# Reading a minibinder's interface with a transposase family protein

The binder covers a largely hydrophobic surface on a transposase family protein from Alloscardovia omnicolens. Helices, strands and a loop contribute leucines and phenylalanines, along with several charged side chains.

Target sequence: MFRSLNRKNRSHKHEKITKKLLSVNDCHVDEIELDEENYQVHIHIKPLKRVRHRCSICGKKCTVYDHRPEVSTWRHLDFCGFQTFLHAALCRIECSEHGVKTEAVPWASYGSRFTNLFESSVTFFVVRMNKVDVARVMNVNWRTVDSIIKRRKRYVGTR

Starting binder, 63 residues in three helices: MNFRELAIALNYAIPSTPVKNEEELKEILEKAEEKYKKMSDEEIKKEMEKFRKKFLKDLEEEQ

Modelled complex:
Amino acid sequence: MFRSLNRKNRSHKHEKITKKLLSVNDCHVDEIELDEENYQVHIHIKPLKRVRHRCSICGKKCTVYDHRPEVSTWRHLDFCGFQTFLHAALCRIECSEHGVKTEAVPWASYGSRFTNLFESSVTFFVVRMNKVDVARVMNVNWRTVDSIIKRRKRYVGTR
Amino acid sequence: MNFRELAIALNYAIPSTPVKNEEELKEILEKAEEKYKKMSDEEIKKEMEKFRKKFLKDLEEEQ
């Protein structure tokens, strides 16, 4: 018979390492799944209580509207040839100014499927090489590179 | 060089240096770019493999 042993200890150890490597504060790591065959790391995280339930547009603390049934996923920085994905179960909140929205997370901007650090690395590379090469280096579609550049410009202007 | 550019992108996601914010990420990438421009392709490959081994070891728990 096989049983999962030391899951809390494994989760705690992974959280410590992952927090330092992810460079994301204000979260708790529930689980890390390593897919060596496909060169992927899947990190299941949860925002800390003190940063939860904020409008993703204005940052105000809001009441919970509901809980989303599916996890949200973001592409994060690659680690040594591994694609890294963050997964979190989020709430929708009710913002008096912006209506029902998915709550903010500290690692990504509204509407993005990429962490802020991933998008910053894209902006670093686009001034050094053309978009096709950036797409190849970052292992994304070149249209995704365009989308990230447009979002980073619009993001500066949303406030 | 294409290989060097790929190595820079992959190695900058390497967890040997924690990244606090986007400004620090750009500083880390700039430092690594200058470092790798001075290295041969073989030296870069060795460093990438060293970081990959450390990353996998850290994920499998520090011993």

All structures and binding outcomes here are computed rather than measured. Each trial edits the incumbent, the best binder so far, and is judged against it.

## Trial 1: Leu25 to Val

Binder Leu25, in helix 2, nestles among target Leu77, Leu117, Ser120 and Ser121. Can a Val variant out-bind the incumbent? No, it is predicted to fall far short. The binder can no longer be placed with confidence, so its contacts are unknown. Valine may be too short for this site, and it suits helices less well.

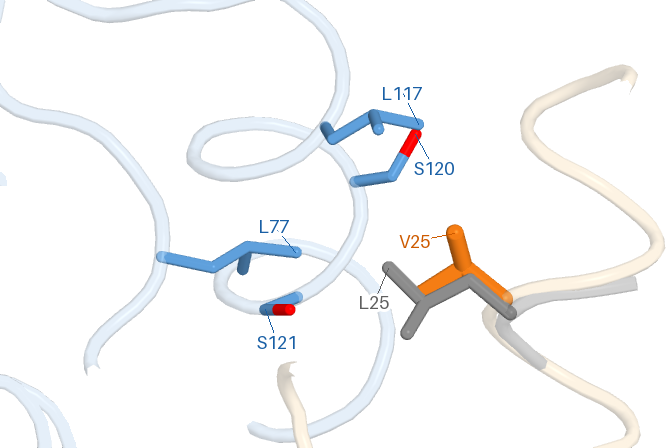
Leu25 to Val, with the old side chain gray, the new one orange, and target Leu77, Leu117, Ser120 and Ser121 blue. The close-ups each come from a single predicted structure, whose polar contacts are dashed; the discussion ignores those that don't recur across predictions.

## Trial 2: Phe55 to Trp

Binder Phe55, in helix 3, rests against target Leu21, Val41, Phe79, Cys80 and Phe82. How would binding shift with Trp here? It is predicted to stay about level, so the incumbent remains. Trp trades target Leu21 for Leu34 and keeps the other partners, suggesting that the patch accommodates a larger aromatic ring without rewarding it.

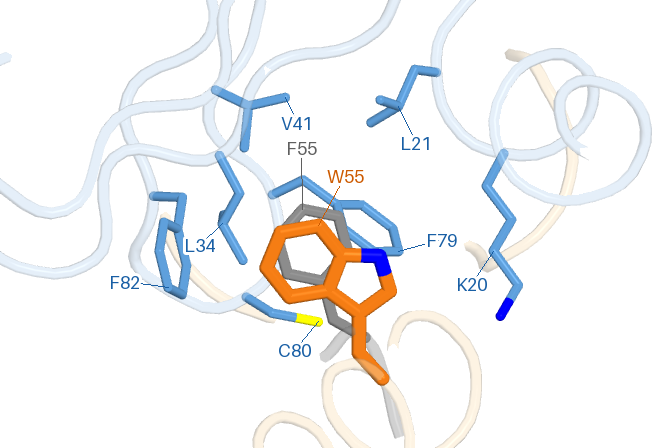
Phe55 to Trp, with target Leu21, Leu34, Val41, Phe79, Cys80 and Phe82.

## Trial 3: Arg52 to Ala

Binder Arg52, in helix 3, only grazes target Tyr39, Cys80 and Phe82. Is Ala a gain, a loss or a wash? A predicted loss. Ala settles against target Cys80, while binder Leu25 loses target Leu77. A long, positive side chain may contribute more here than its light contacts suggest.

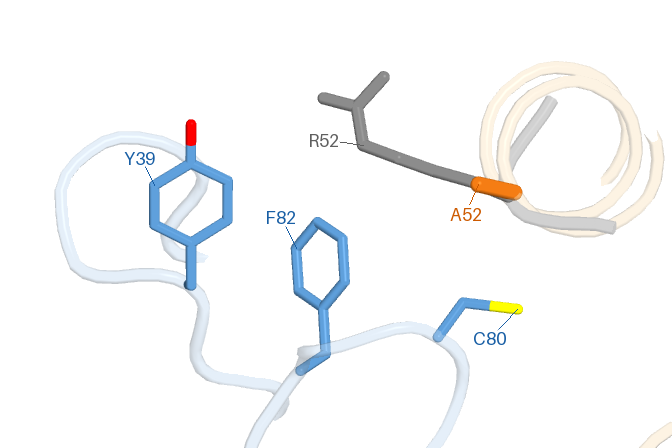
Arg52 to Ala, with target Tyr39, Cys80 and Phe82.

## Trial 4: Glu33 to Asp

Binder Glu33, in helix 2, lies against target Arg128 and forms a salt bridge with it. Would Asp be preferred? No, the incumbent is predicted to bind better. Asp hardly reaches the arginine, and binder Leu25 loses target Leu77 and Ser121. The charge is unchanged, so the shorter reach is the likely cost.

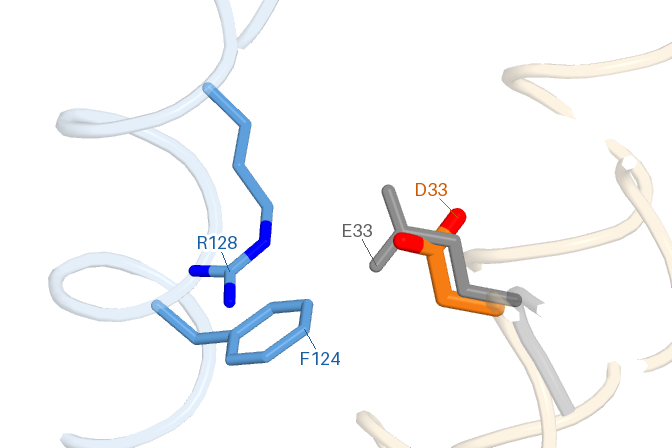
Glu33 to Asp, beside target Phe124 and Arg128.

## Trial 5: Phe55 to Tyr

Tyr adds a hydroxyl to binder Phe55, in the hydrophobic patch around target Phe79. Can this variant beat the incumbent? No, its predicted binding is weaker. The ring keeps target Phe79 and Cys80 but loses Leu21, Val41 and Phe82, and binder helix 2 sheds contacts too. Since the larger Trp is tolerated, the hydroxyl's polarity is a likelier cause than bulk.

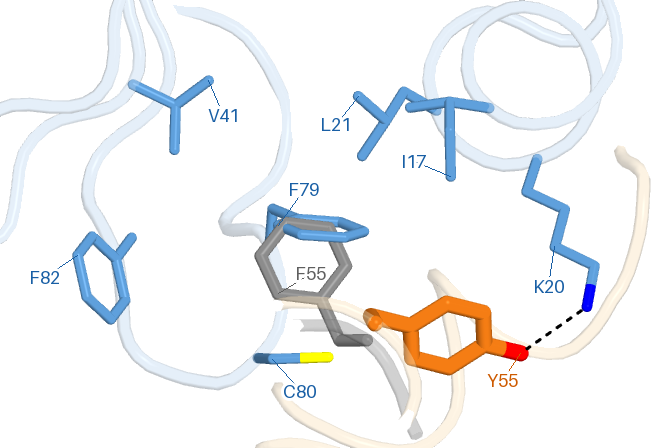
Phe55 to Tyr, with target Leu21, Val41, Phe79, Cys80 and Phe82.

## Trial 6: Glu62 to Asp

Binder Glu62, at the end of helix 3, touches target Ile17. What happens to binding with Asp? In the prediction, very little, and the incumbent stays. Asp finds no lasting partner, and binder Glu22 loses its hydrogen bond to target Ser120. Neither lost contact seems to matter much.

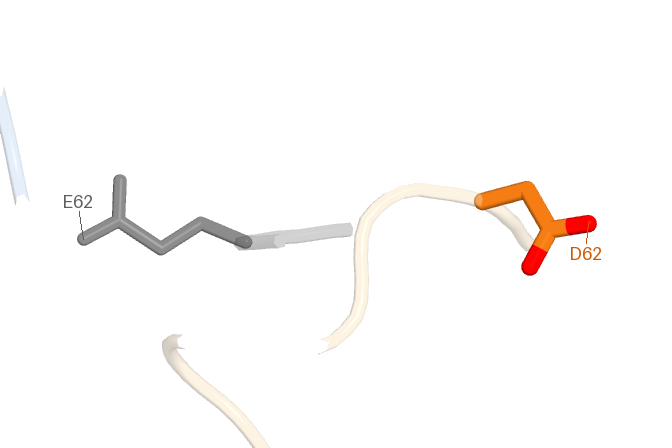
Glu62 to Asp, with the old binder laid onto the new pose and no target residue near enough to draw.

## Trial 7: Phe3 to Glu and Arg52 to Lys

Binder Phe3, in helix 1, has no stable target contact, while Arg52 brushes target Tyr39, Cys80 and Phe82. With Glu and Lys in their respective places, do we get a gain, a loss or a wash? A predicted gain, and both edits carry forward.

Glu3 skims target Arg128 and Met129, and Lys52 skims target Cys80 and Phe82. Binder Lys26 gains a hydrogen bond to target Thr123, though some packing is lost elsewhere. Replacing an unused hydrophobic group while keeping the positive charge at 52 may help, but neither edit can be credited alone.

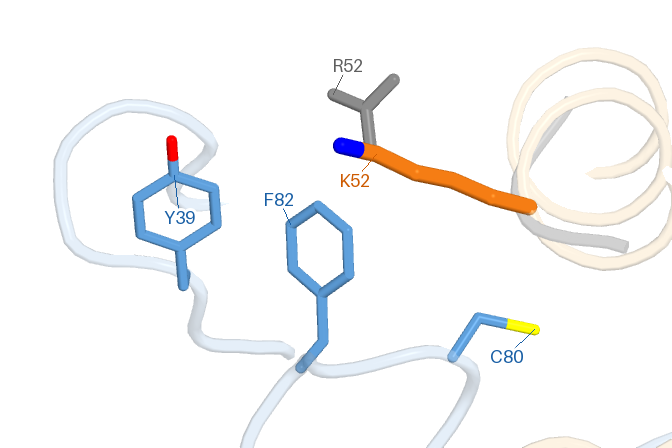
Arg52 to Lys, with target Tyr39, Cys80 and Phe82.

## Trial 8: Lys26 to Ser and Phe55 to Met

Binder Lys26, in helix 2, lies along target Ser120 and Phe124 and hydrogen-bonds to Thr123. Binder Phe55 occupies its hydrophobic patch. Would Ser and Met engage the target better? No, the incumbent is predicted to bind far better. Ser26 merely grazes target Phe124, and Met55 holds only target Phe79 and Cys80. Both sites thin out, so either edit or both could be responsible.

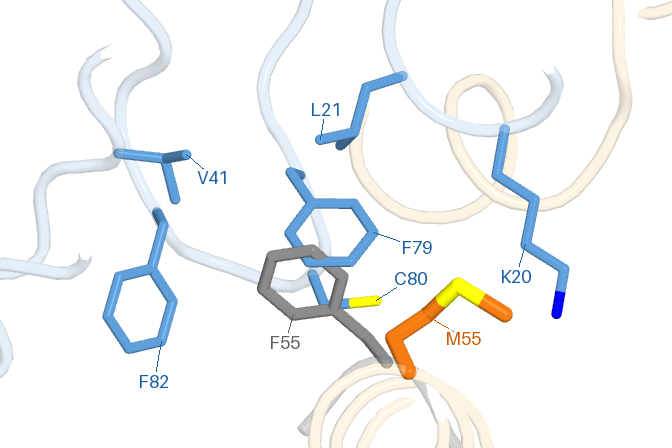
Phe55 to Met, with target Leu21, Val41, Phe79, Cys80 and Phe82.

## Trial 9: Ile14 to Ala

Binder Ile14, in helix 1, leans on target Leu77. Can an Ala variant out-bind the incumbent? Yes, it is predicted to, and it takes over. Ala has no steady partner, but binder Leu25 regains target Leu77 and binder Asn11 hydrogen-bonds to target Asp78. The small, helix-friendly residue may leave others room to settle.

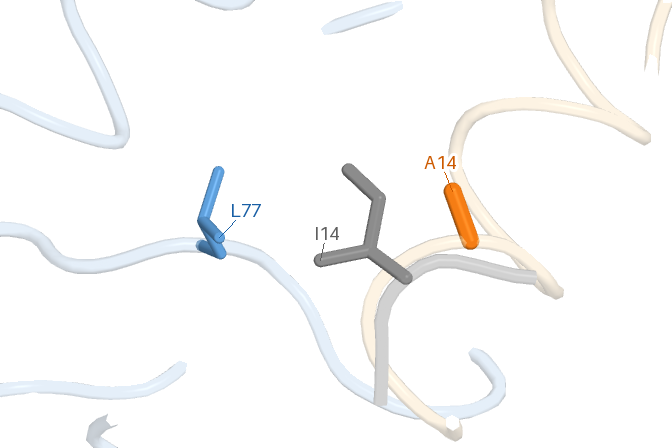
Ile14 to Ala, beside target Leu77.

## Trial 10: Pro15 to Gly

Binder Pro15, late in helix 1, presses against target Leu77 and Phe79. How would binding respond to Gly? It is predicted to strengthen, and the edit is kept.

Gly only brushes target Leu21, Asp78 and Phe79. Binder Arg4 gains packing with target Asp133 and Val137, and binder Leu25 with target Ser120, although the hydrogen bonds from binder Asn11 and Lys26 disappear. A more flexible backbone plausibly lets the helices reseat.

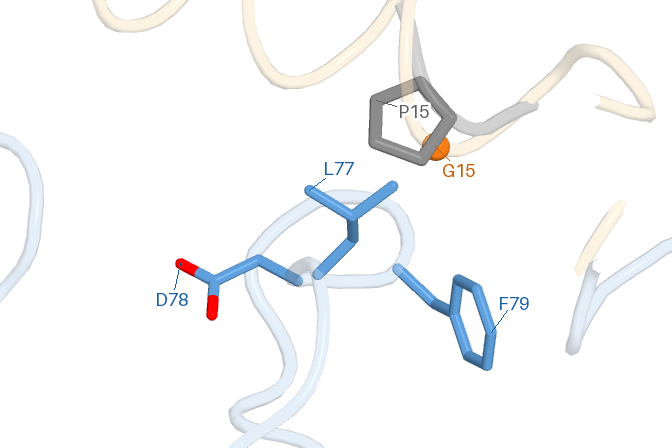
Pro15 to Gly, with target Leu77, Asp78 and Phe79.

## Trial 11: Glu62 to Met

Binder Glu62 now touches target Lys13 and Ile17 and hydrogen-bonds to the backbone of target His14. Gain, loss or wash for Met? A computed gain, making this the incumbent. Met rests on target Thr18, binder Phe55 adds target Leu22, and binder Asp58 meets target Leu21. A long nonpolar side chain may seat helix 3 better than either acid.

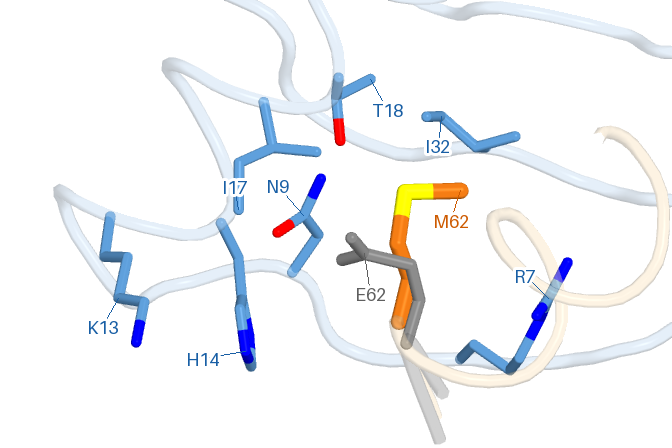
Glu62 to Met, with target Lys13, His14, Ile17 and Thr18.

## Trial 12: Arg4 to Ile

Binder Arg4, in helix 1, contacts target Asp133, Arg136 and Val137, forming a salt bridge with the aspartate despite the nearby positive charge. Would Ile be preferred? No, predicted binding favors the incumbent. Ile still touches target Asp133 and Arg136 but cannot pair charges. New packing by binder Ile8, Asn11 and Leu25 apparently fails to make up for that.

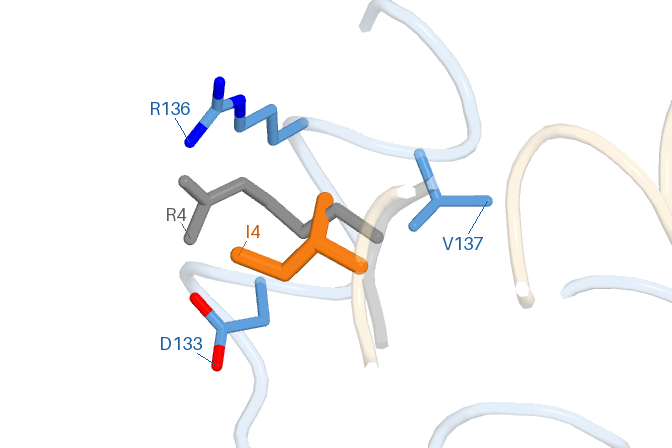
Arg4 to Ile, with target Asp133, Arg136 and Val137.

## Trial 13: Leu56 to Glu

Binder Leu56, in helix 3, sits against target Phe82. Can a Glu variant bind more tightly? No, it falls short in the prediction. That contact vanishes, as does binder Arg4's salt bridge, although binder Asp58 gains one with target Lys20. A carboxylate is probably a poor cover for this aromatic surface.

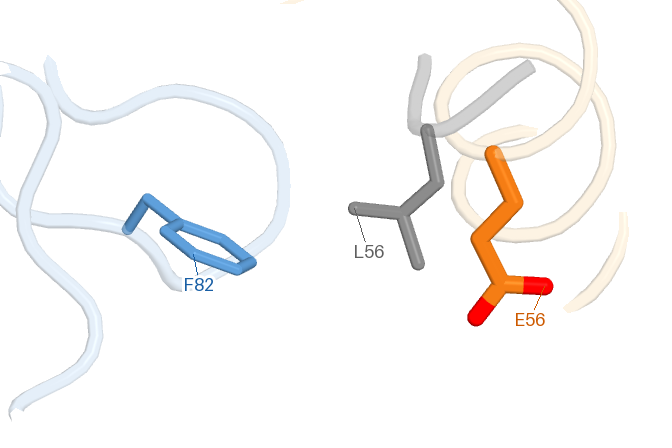
Leu56 to Glu, beside target Phe82.

## Trial 14: Leu25 to Ala and Phe55 to Leu

Binder Leu25 now touches target Leu117, while binder Phe55 meets target Leu21, Leu22, Phe79, Cys80 and Phe82. How would binding shift with Ala and Leu? It is predicted to weaken sharply, and no reliable pose emerges. Shrinking both side chains probably removes too much hydrophobic packing, but their effects cannot be separated.

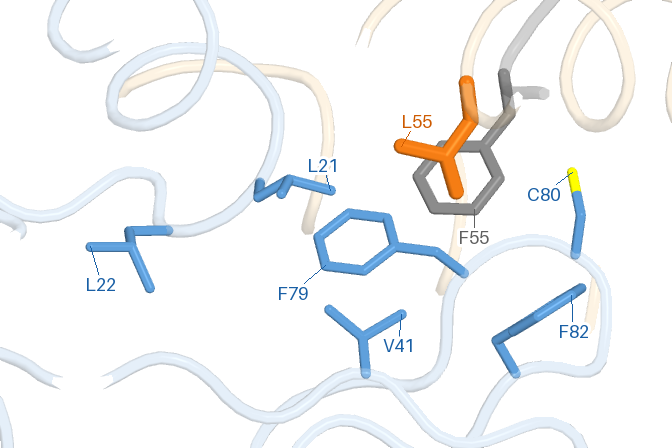
Phe55 to Leu, with target Leu21, Leu22, Val41, Phe79, Cys80 and Phe82.

## Trial 15: Leu29 to Ile

Binder Leu29, in helix 2, lies against target Phe124. Is its isomer Ile a gain, a loss or a wash? A large predicted loss. Ile keeps that partner, while binder Arg4, Glu22 and Glu30 lose contacts and helix 1 gains others. These exchanges do not explain so large a drop, though branching next to the backbone may disturb helix 2.

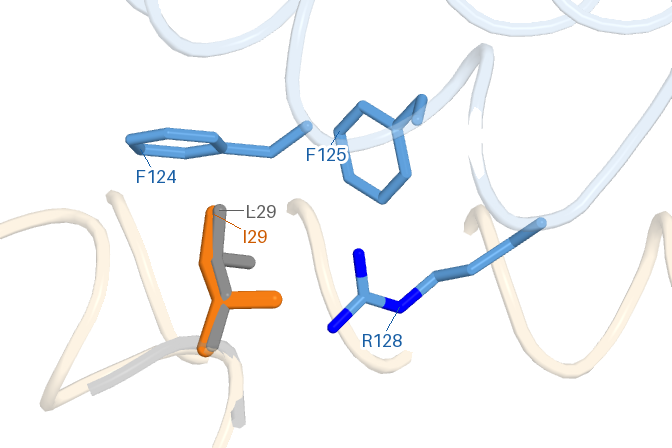
Leu29 to Ile, with target Phe124, Phe125 and Arg128.

## Trial 16: Thr17 to Leu

Binder Thr17, in the loop after helix 1, lightly touches target Ser23. Would Leu be preferred for engaging the target? No, the incumbent is expected to bind better. Leu only skims target Lys20 and Ser23, and binder Arg4 loses packing, despite gains elsewhere. The added hydrophobic group probably finds nowhere to bury itself.

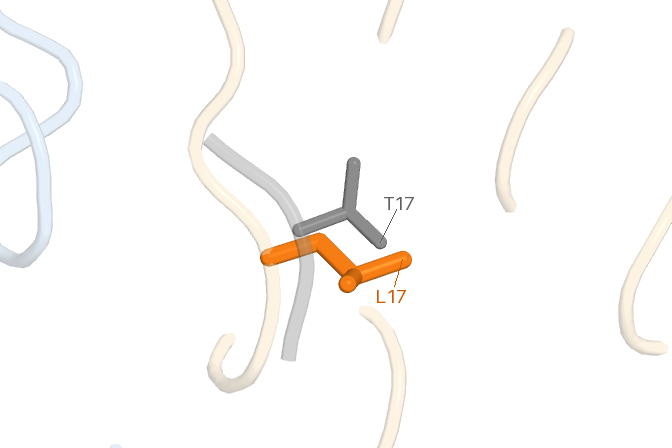
Thr17 to Leu, with no target residue close enough to draw.

## The resulting design

The best design carries Phe3 to Glu, Ile14 to Ala, Pro15 to Gly, Arg52 to Lys and Glu62 to Met. It is predicted to bind far better than the start, with a confidently modelled interface.

Final sequence: MNERELAIALNYAAGSTPVKNEEELKEILEKAEEKYKKMSDEEIKKEMEKFKKKFLKDLEEMQ

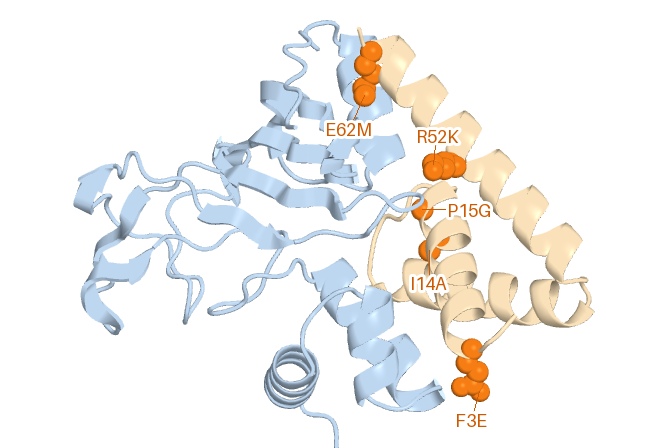
The final complex, with the target pale blue, the binder pale orange and the side chains that differ from the start as orange spheres.

## What does this target want from a binder?

The predictions favor hydrophobic side chains of particular shapes. On binder helix 2, that means leucines at 25 and 29, facing target Leu117 and Phe124. On helix 3, it means Phe55 (or Trp) in the patch around target Phe79, Leu56 against target Phe82, and Met62 against target Thr18.

They also favor long charged side chains that reach their partners, pairing binder Arg4 with target Asp133 and binder Glu33 with target Arg128. Binder position 52 appears to suit Arg or Lys, while 14 and 15 do better with Ala and Gly, even at the cost of direct contact.

In the binder, the predictions argue against Val at 25 or Ile at 29, both branched next to the backbone, and against shortening 33 or 52. They likewise disfavor a hydroxyl on the ring at 55, an acid at 56, and the hydrophobic replacements Ile at 4 and Leu at 17.